# A nanobody against the molybdopterin synthase sulfur carrier subunit

The target is the molybdopterin synthase sulfur carrier subunit from unclassified Euryarchaeota.

Target sequence: MNDAGGVKITLLAFGPLAETLNWKRNELTVPHSTKIDAVLRILEIDEWKSQGLLVAINGLRCGFEAELGQGDELALLPPVSGG

Starting nanobody, numbered sequentially along the chain: QVQLVESGGGLVQPGGSLRLSCAASGSTATVNIMGWYRQAPGKQRELVAHIHVLGRAKYADSVKGRFTISRDNAKNTVYLQMNSLKPEDTAVYYCNEYALVSVGLFGSSSKEVDSWGQGTQVTVSS

Predicted complex (target, then binder):
């Protein structure tokens, strides 16, 4: 396995973002100190930021500059329509 | 140090097909986007297609329905199947990797790195 020297995270996608990605849960090994923003760029979903995307690590909302650690769950929370 | 080696270019008649491949050797990245850009003489380099490690692809509008990108993560290789080729597809095709890599003391930080192959010529002409 080629995941030594990094951290393993879980990605959780919701709503229309999960439909776009064609998964709701996935795993990714990233280098130490990787910021959420860099993950969004690699997955080519950074355009969702201007559409109101919110993110959370382990259930706690945070900024896109937050760093990811071993075992973190990164939730990708697209905006809901104000109904 | 990553090296991107393209193959599969050549001369083909309109309506023909080519399959490009790009092998990334020496890469330590586990998270990347790989793909193809092209540049015709006198024009800007433009995205053709790219695909990230989790398998989602994007295509330029001009190639949708004709080109298909795929990747083999075990071989660190990306492929571009080009069908129904047109003279306007004539260009040098460059392999590209955009990756998150470990840097710093004891791999304590990361950075985004953009790497390019030398290019392979595709010529579509009767």
């Amino acid at each position: 396995m080629n995941d030594a020297g990094g951290v393993k995270i879980t990605l959780l996608a919701f709503g229309p973002l999960a439909e776009t990605l064609n998964w709701k849960r996935n795993e990714l090994t990233v280098p130490h100190s990787t910021k959420i923003d860099a993950v969004l760029r690699i997955l080519e979903i950074d355009e969702w930021k201007s559409q109101g995307l919110l993110v959370a690590i382990n259930g706690l909302r945070c900024g896109f500059e937050a760093e990811l650690g071993q075992g973190d769950e990164l939730a990708l929370l697209p905006p809901v329509s104000g109904g | 140090q990553v090296q991107l080696v393209e193959s599969g270019g050549g001369l083909v008649q309109p309506g023909g097909s080519l399959r490009l491949s790009c092998a990334a050797s020496g890469s330590t990245a586990t998270v990347n986007i790989m793909g193809w850009y092209r540049q015709a003489p006198g024009k800007q380099r433009e995205l053709v297609a790219h695909i990230h490690v989790l398998g989602r692809a994007k295509y330029a509008d001009s190639v949708k329905g004709r080109f298909t990108i795929s990747r083999d993560n075990a071989k660190n290789t990306v492929y571009l199947q080009m069908n129904s080729l047109k003279p306007e597809d004539t260009a040098v095709y460059y392999c590209n990797e955009y990756a998150l890599v470990s840097v710093g003391l004891f791999g304590s930080s990361s950075k985004e790195v953009d790497s390019w192959g030398q290019g392979t010529q595709v010529t579509v002409s009767s």

All structures and binding outcomes here come from computational prediction, and none has been measured.

## Candidate 1: Lys58His + Glu112Asp

The predicted outcome of Lys58His + Glu112Asp is a loss of binding. In CDR2, Lys58 lies against target Glu44 and hydrogen-bonds to its backbone, whereas histidine hardly reaches it. In CDR3, Asp112 keeps the salt bridge to target Arg41 but loses glutamate's contact with Ala38. Either shortening could be responsible. The starting design remains the template.

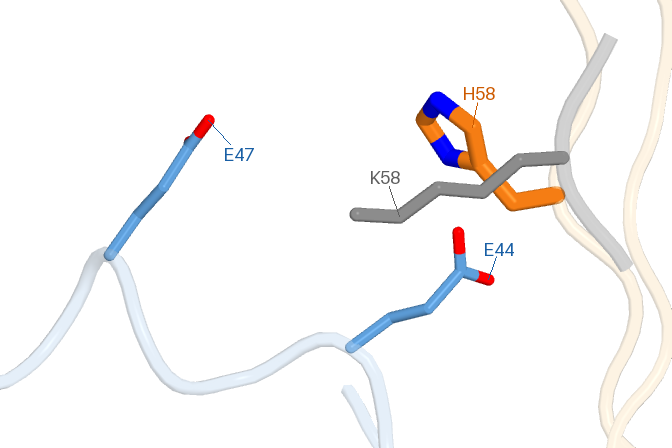
Lys58His near target Glu44 and Glu47, with the old side chain in gray, the new one in orange and target residues in blue. The close-ups each come from a single predicted structure, whose polar contacts are dashed; some don't hold up in repeat predictions, and the text doesn't count them.

## Candidate 2: Ser109Gly

In this binder, Ser109Gly is not expected to alter binding. This CDR3 serine only grazes target His32 and Ser33, and glycine brushes the same loop along with Pro31, so little is given up. Elsewhere, binder Arg56 settles against target Thr20, with no evident benefit. The edit is not kept.

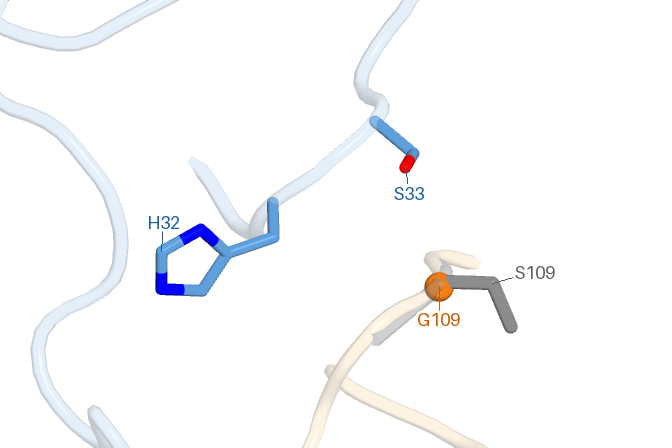
Ser109Gly beside target His32 and Ser33.

## Candidate 3: Ile33Asp

Ile33Asp sharply weakens predicted affinity. Ile33, in CDR1, rests against target Ile42 and Glu44, and with aspartate there the binder cannot be placed reliably. A carboxylate beside a hydrophobic side chain and another acid is plausibly a poor match for both. Isoleucine stays.

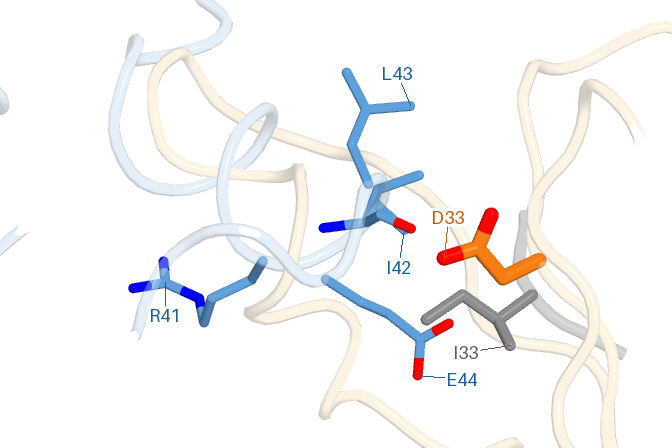
Ile33Asp, laid onto the template's pose, with target Arg41, Ile42, Leu43 and Glu44.

## Candidate 4: Leu100Ile + Ser110Asn

The way I read the prediction, Leu100Ile + Ser110Asn is a gain for binding. Both sit in CDR3. Ile100 covers the same hydrophobic patch as leucine, formed by target Pro31, Ala38 and Ile42. Asn110 stays against Pro31 but trades serine's hydrogen bond to Thr34 for bonds to the backbone of His32 and Ser33.

An amide is well suited to an exposed loop backbone, though the isoleucine may also fit better, and the two effects cannot be separated. This becomes the template.

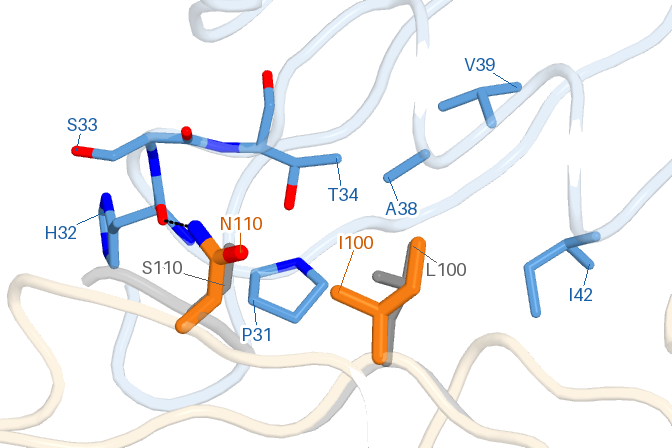
Leu100Ile + Ser110Asn with target Pro31, His32, Ser33, Thr34, Ala38 and Ile42.

## Candidate 5: Ile33Tyr

The computed outcome of Ile33Tyr is a large loss of binding. In the current template Ile33 leans on target Glu44, and tyrosine leaves the complex without a trustworthy arrangement. With both a small acid and a large aromatic faring badly, I infer that this position needs a compact nonpolar side chain. The template is unchanged.

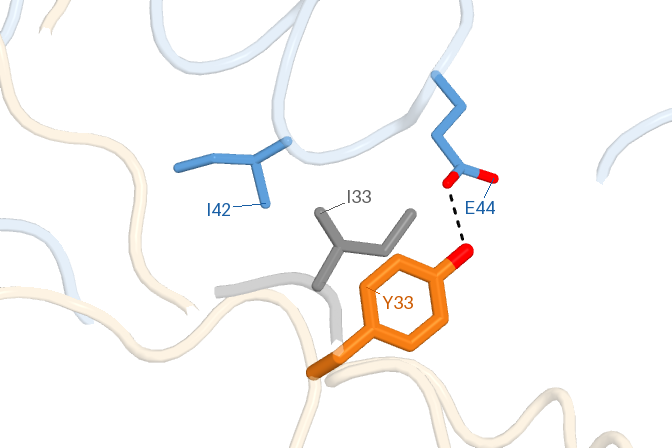
Ile33Tyr near target Ile42 and Glu44.

## Candidate 6: Asn32Thr + Val53Phe

In this binder, Asn32Thr + Val53Phe greatly reduces predicted binding. Asn32 in CDR1 only skims target Ile42, as Val53 in CDR2 does Leu28, yet the variant has no dependable binding geometry. Such slight contacts do not explain the loss. The ring may crowd the interface, or threonine may reshape its loop. Neither edit is kept.

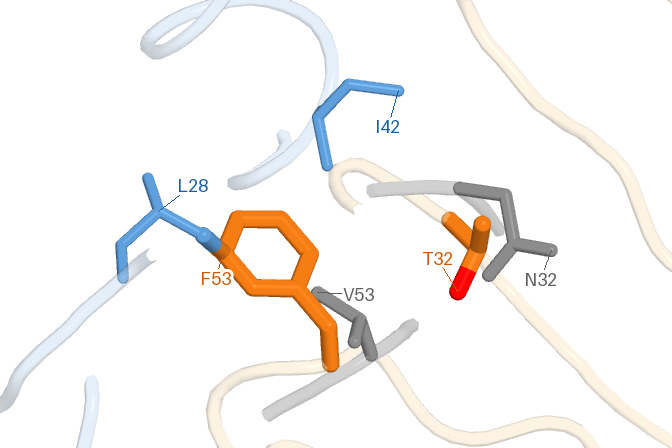
Asn32Thr + Val53Phe near target Leu28 and Ile42.

## Candidate 7: Tyr98Phe

Tyr98Phe leaves predicted affinity essentially as it is. At the base of CDR3, either ring lies against target Ile42, which suggests that the ring supplies the contact and the hydroxyl adds little. The template keeps tyrosine.

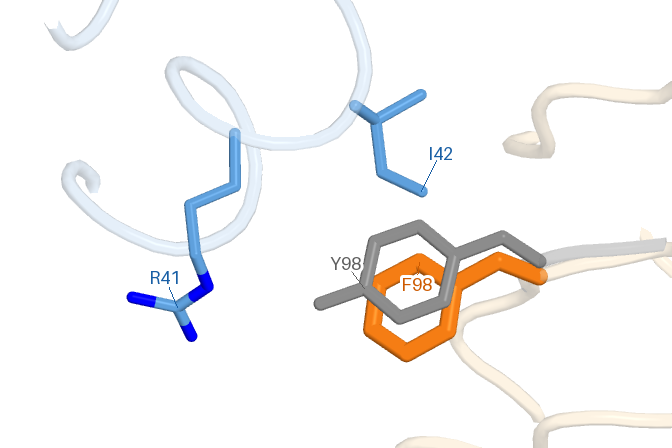
Tyr98Phe beside target Arg41 and Ile42.

## Candidate 8: Ser109Gly

As I see it, Ser109Gly on the current template is a non-event for predicted binding. Serine and glycine each make only glancing contact with target His32. Even with Asn110 now next door, this side chain appears dispensable, but removing it brings no advantage and serine stays.

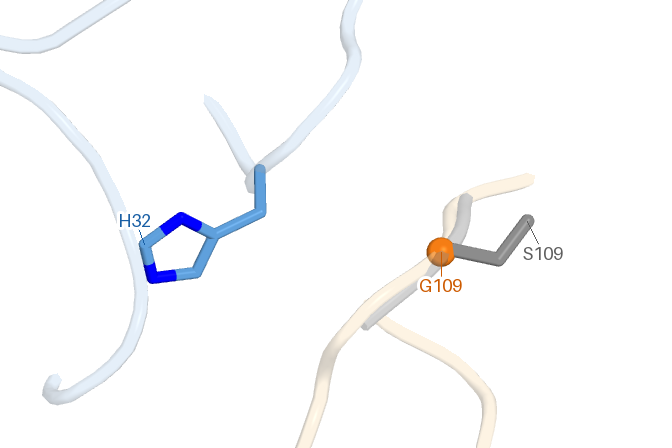
Ser109Gly beside target His32.

## Candidate 9: Glu112Tyr

The modelled outcome of Glu112Tyr is a steep loss of binding. Tyrosine can lie along target Arg41 but cannot replace glutamate's salt bridge to it. Binder Asn110 also loses its hold on target Pro31 and the Ser33 backbone, and binder Arg56 its hydrogen bond to the Thr20 backbone.

New contacts, from binder Ile33 to target Ile42 and from binder Ser102 to the His32 backbone, do not compensate. The missing charge is the likeliest cause, and glutamate stays.

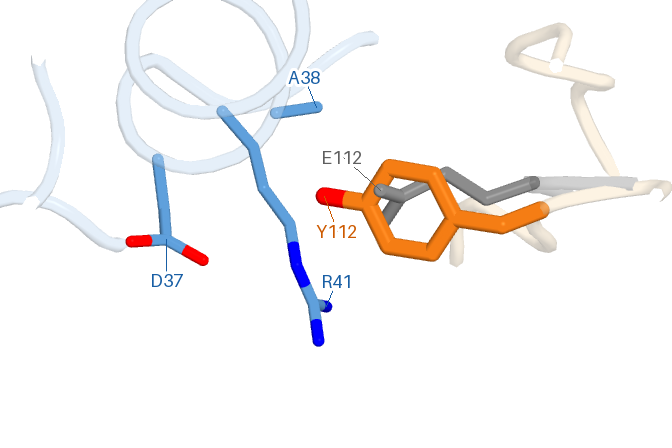
Glu112Tyr with target Asp37, Ala38 and Arg41.

## Candidate 10: Val31Ala

In this binder, Val31Ala boosts predicted binding. Val31 in CDR1 sits against target Leu28, Val30 and Ile42, while alanine touches these and Thr29 only lightly. Meanwhile, binder Ile33 regains its contact with Ile42. Giving up hydrophobic contact usually costs something, so I suspect the smaller side chain lets the loop seat more comfortably. This is the new template.

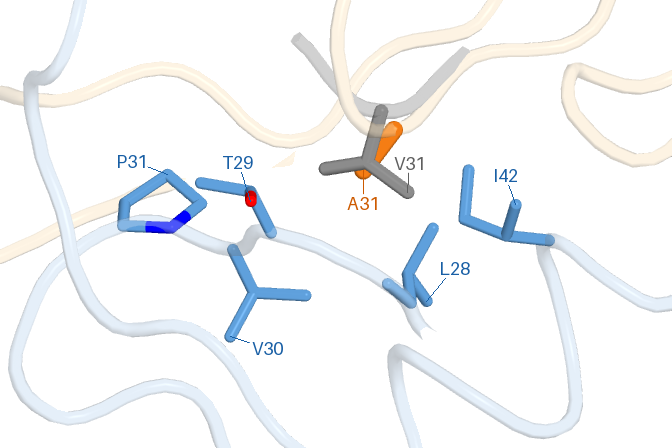
Val31Ala among target Leu28, Thr29, Val30, Pro31 and Ile42.

## Candidate 11: His52Asn

His52Asn improves predicted affinity. The CDR2 histidine rests against target Leu43, whereas asparagine hydrogen-bonds to the backbone of Ile42. Binder Arg56 also gains a hydrogen bond to the Leu43 backbone, although binder Ile100 loses a contact with Thr34.

These target residues lie near the end of a helix, where backbone carbonyls often lack partners, and a small hydrogen-bond donor probably serves them better than a ring does. The edit joins the template.

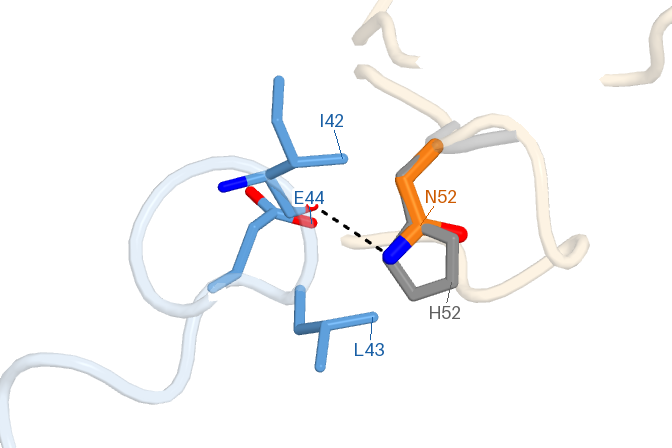
His52Asn beside target Ile42, Leu43 and Glu44.

## Candidate 12: Ala31Leu

To my eye, Ala31Leu is a loss for predicted binding. In this template alanine sits against target Ile42, and leucine extends that contact to Leu28, Val30 and Pro31. Binder Val53 and Leu54 also pick up target Leu28, and the Gly107 backbone bonds to target Ser33.

However, binder Asn52 and Arg56 lose their hydrogen bonds to the Ile42 and Leu43 backbone, and Asn110 leaves target Pro31. Alanine outperforms both valine and leucine, suggesting that bulk here displaces more valuable interactions. Ala31 stays.

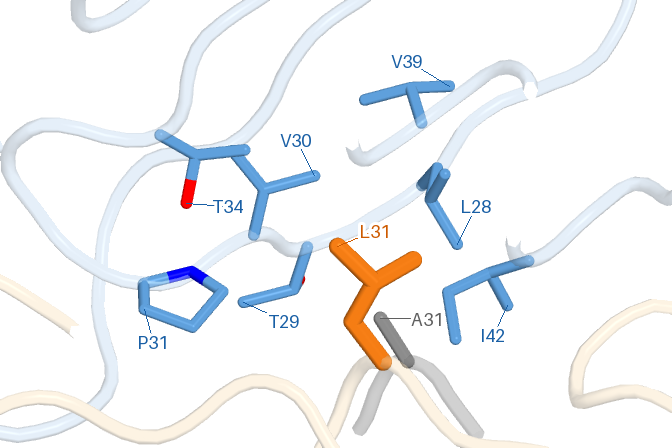
Ala31Leu with target Leu28, Val30, Pro31 and Ile42.

## Candidate 13: Ile100Phe

The expected outcome of Ile100Phe is a loss of binding. Phenylalanine meets the same target residues as isoleucine, Pro31, Ala38 and Ile42, but binder Glu112 loses its contact with Ala38. The ring may be too large for a patch that a branched aliphatic side chain already covers. Isoleucine is retained.

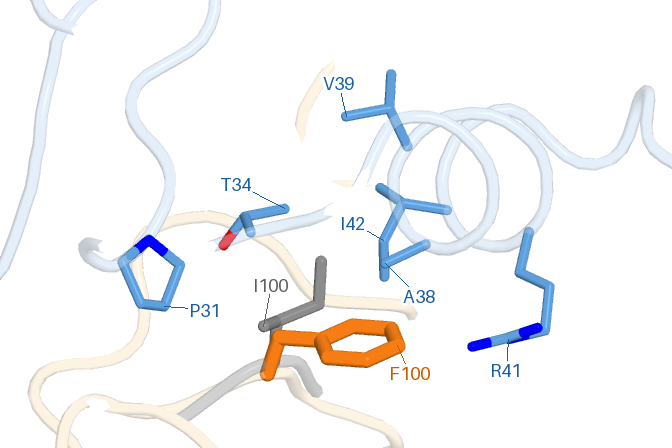
Ile100Phe against target Pro31, Ala38 and Ile42.

## Candidate 14: Leu54Lys

In this binder, Leu54Lys severely reduces predicted binding. Leu54 in CDR2 nestles against target Trp23, Asn26 and Leu43, and with lysine no convincing complex emerges. The likely reason is the cost of putting a charge into a largely hydrophobic site. The template keeps leucine.

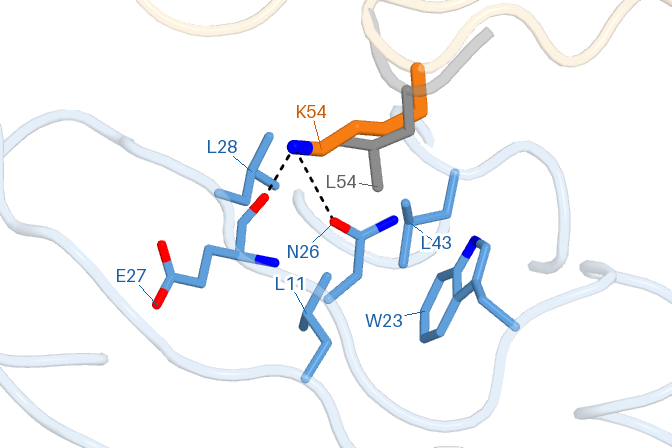
Leu54Lys near target Trp23, Asn26, Leu28 and Leu43.

## Candidate 15: Glu112Tyr

Glu112Tyr, now on the template carrying Ala31 and Asn52, again greatly weakens predicted affinity. Tyrosine touches target Ala38 and Arg41, but the salt bridge is gone, and binder Asn110 once more slips off target Pro31. The same result in both backgrounds argues that an aromatic contact cannot stand in for this charge pair. The edit is dropped.

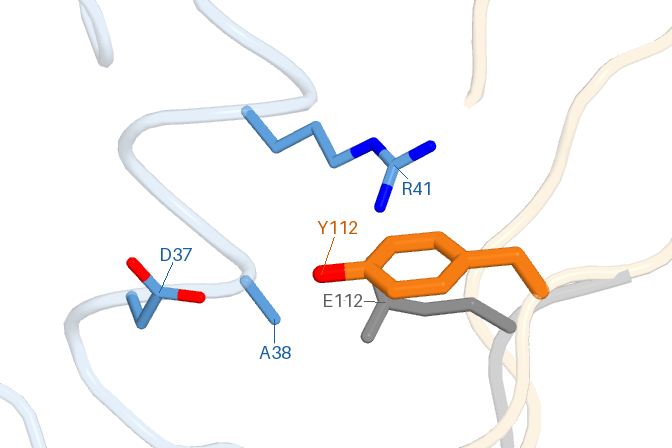
Glu112Tyr near target Asp37, Ala38 and Arg41.

## Candidate 16: Gly107Arg

My reading is that Gly107Arg is a non-event for predicted binding. This CDR3 glycine just brushes target His32, and arginine adds only faint contacts with Ala4 and Gly5 near the target's N terminus. The long side chain probably stays mostly in solvent, and the edit is not kept.

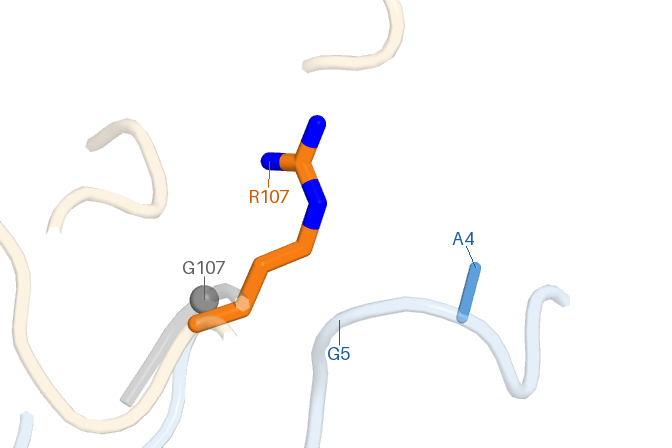
Gly107Arg near target Ala4 and Gly5.

## The final design and what the target wants

The best design is candidate 11, which carries Val31Ala + His52Asn + Leu100Ile + Ser110Asn. It is predicted to bind far better than the starting nanobody, and its interface is modelled with confidence.

Final sequence: QVQLVESGGGLVQPGGSLRLSCAASGSTATANIMGWYRQAPGKQRELVAHINVLGRAKYADSVKGRFTISRDNAKNTVYLQMNSLKPEDTAVYYCNEYAIVSVGLFGSSNKEVDSWGQGTQVTVSS

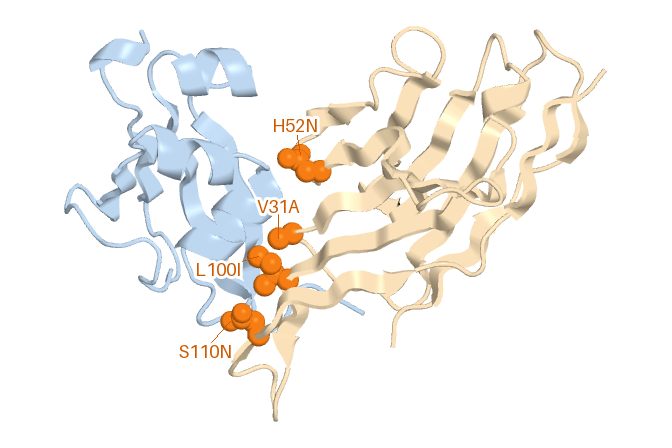
The final complex, with the target in pale blue, the binder in pale orange and side chains that differ from the start as orange spheres.

The predictions favor closely fitting nonpolar side chains around target Ile42: alanine at binder position 31, isoleucine at 33, tyrosine or phenylalanine at 98, and an aliphatic residue at 100, which also covers target Pro31 and Ala38. Binder Leu54 supplies another hydrophobic anchor against target Trp23 and Leu43.

Around these, they favor specific polar partners. Binder Glu112 pairs with target Arg41, while Asn52 and Arg56 bond to the target backbone from Ile42 to Glu44. Asn110, favored together with Ile100, does the same at target His32 and Ser33. Binder His50 and Lys58 flank target Glu44, and Thr30 bonds to the Thr29 backbone, though none of these three was varied alone.

The changes to avoid, by these predictions, are the tested charges at binder positions 33 and 54, extra bulk at 31, 33 and 100, and loss of the acid at 112. Positions 107 and 109 tolerate the edits tried but gain nothing from them. Overall, the modelled target favors side chains that fit its hydrophobic surface while leaving the surrounding hydrogen bonds and salt bridge intact.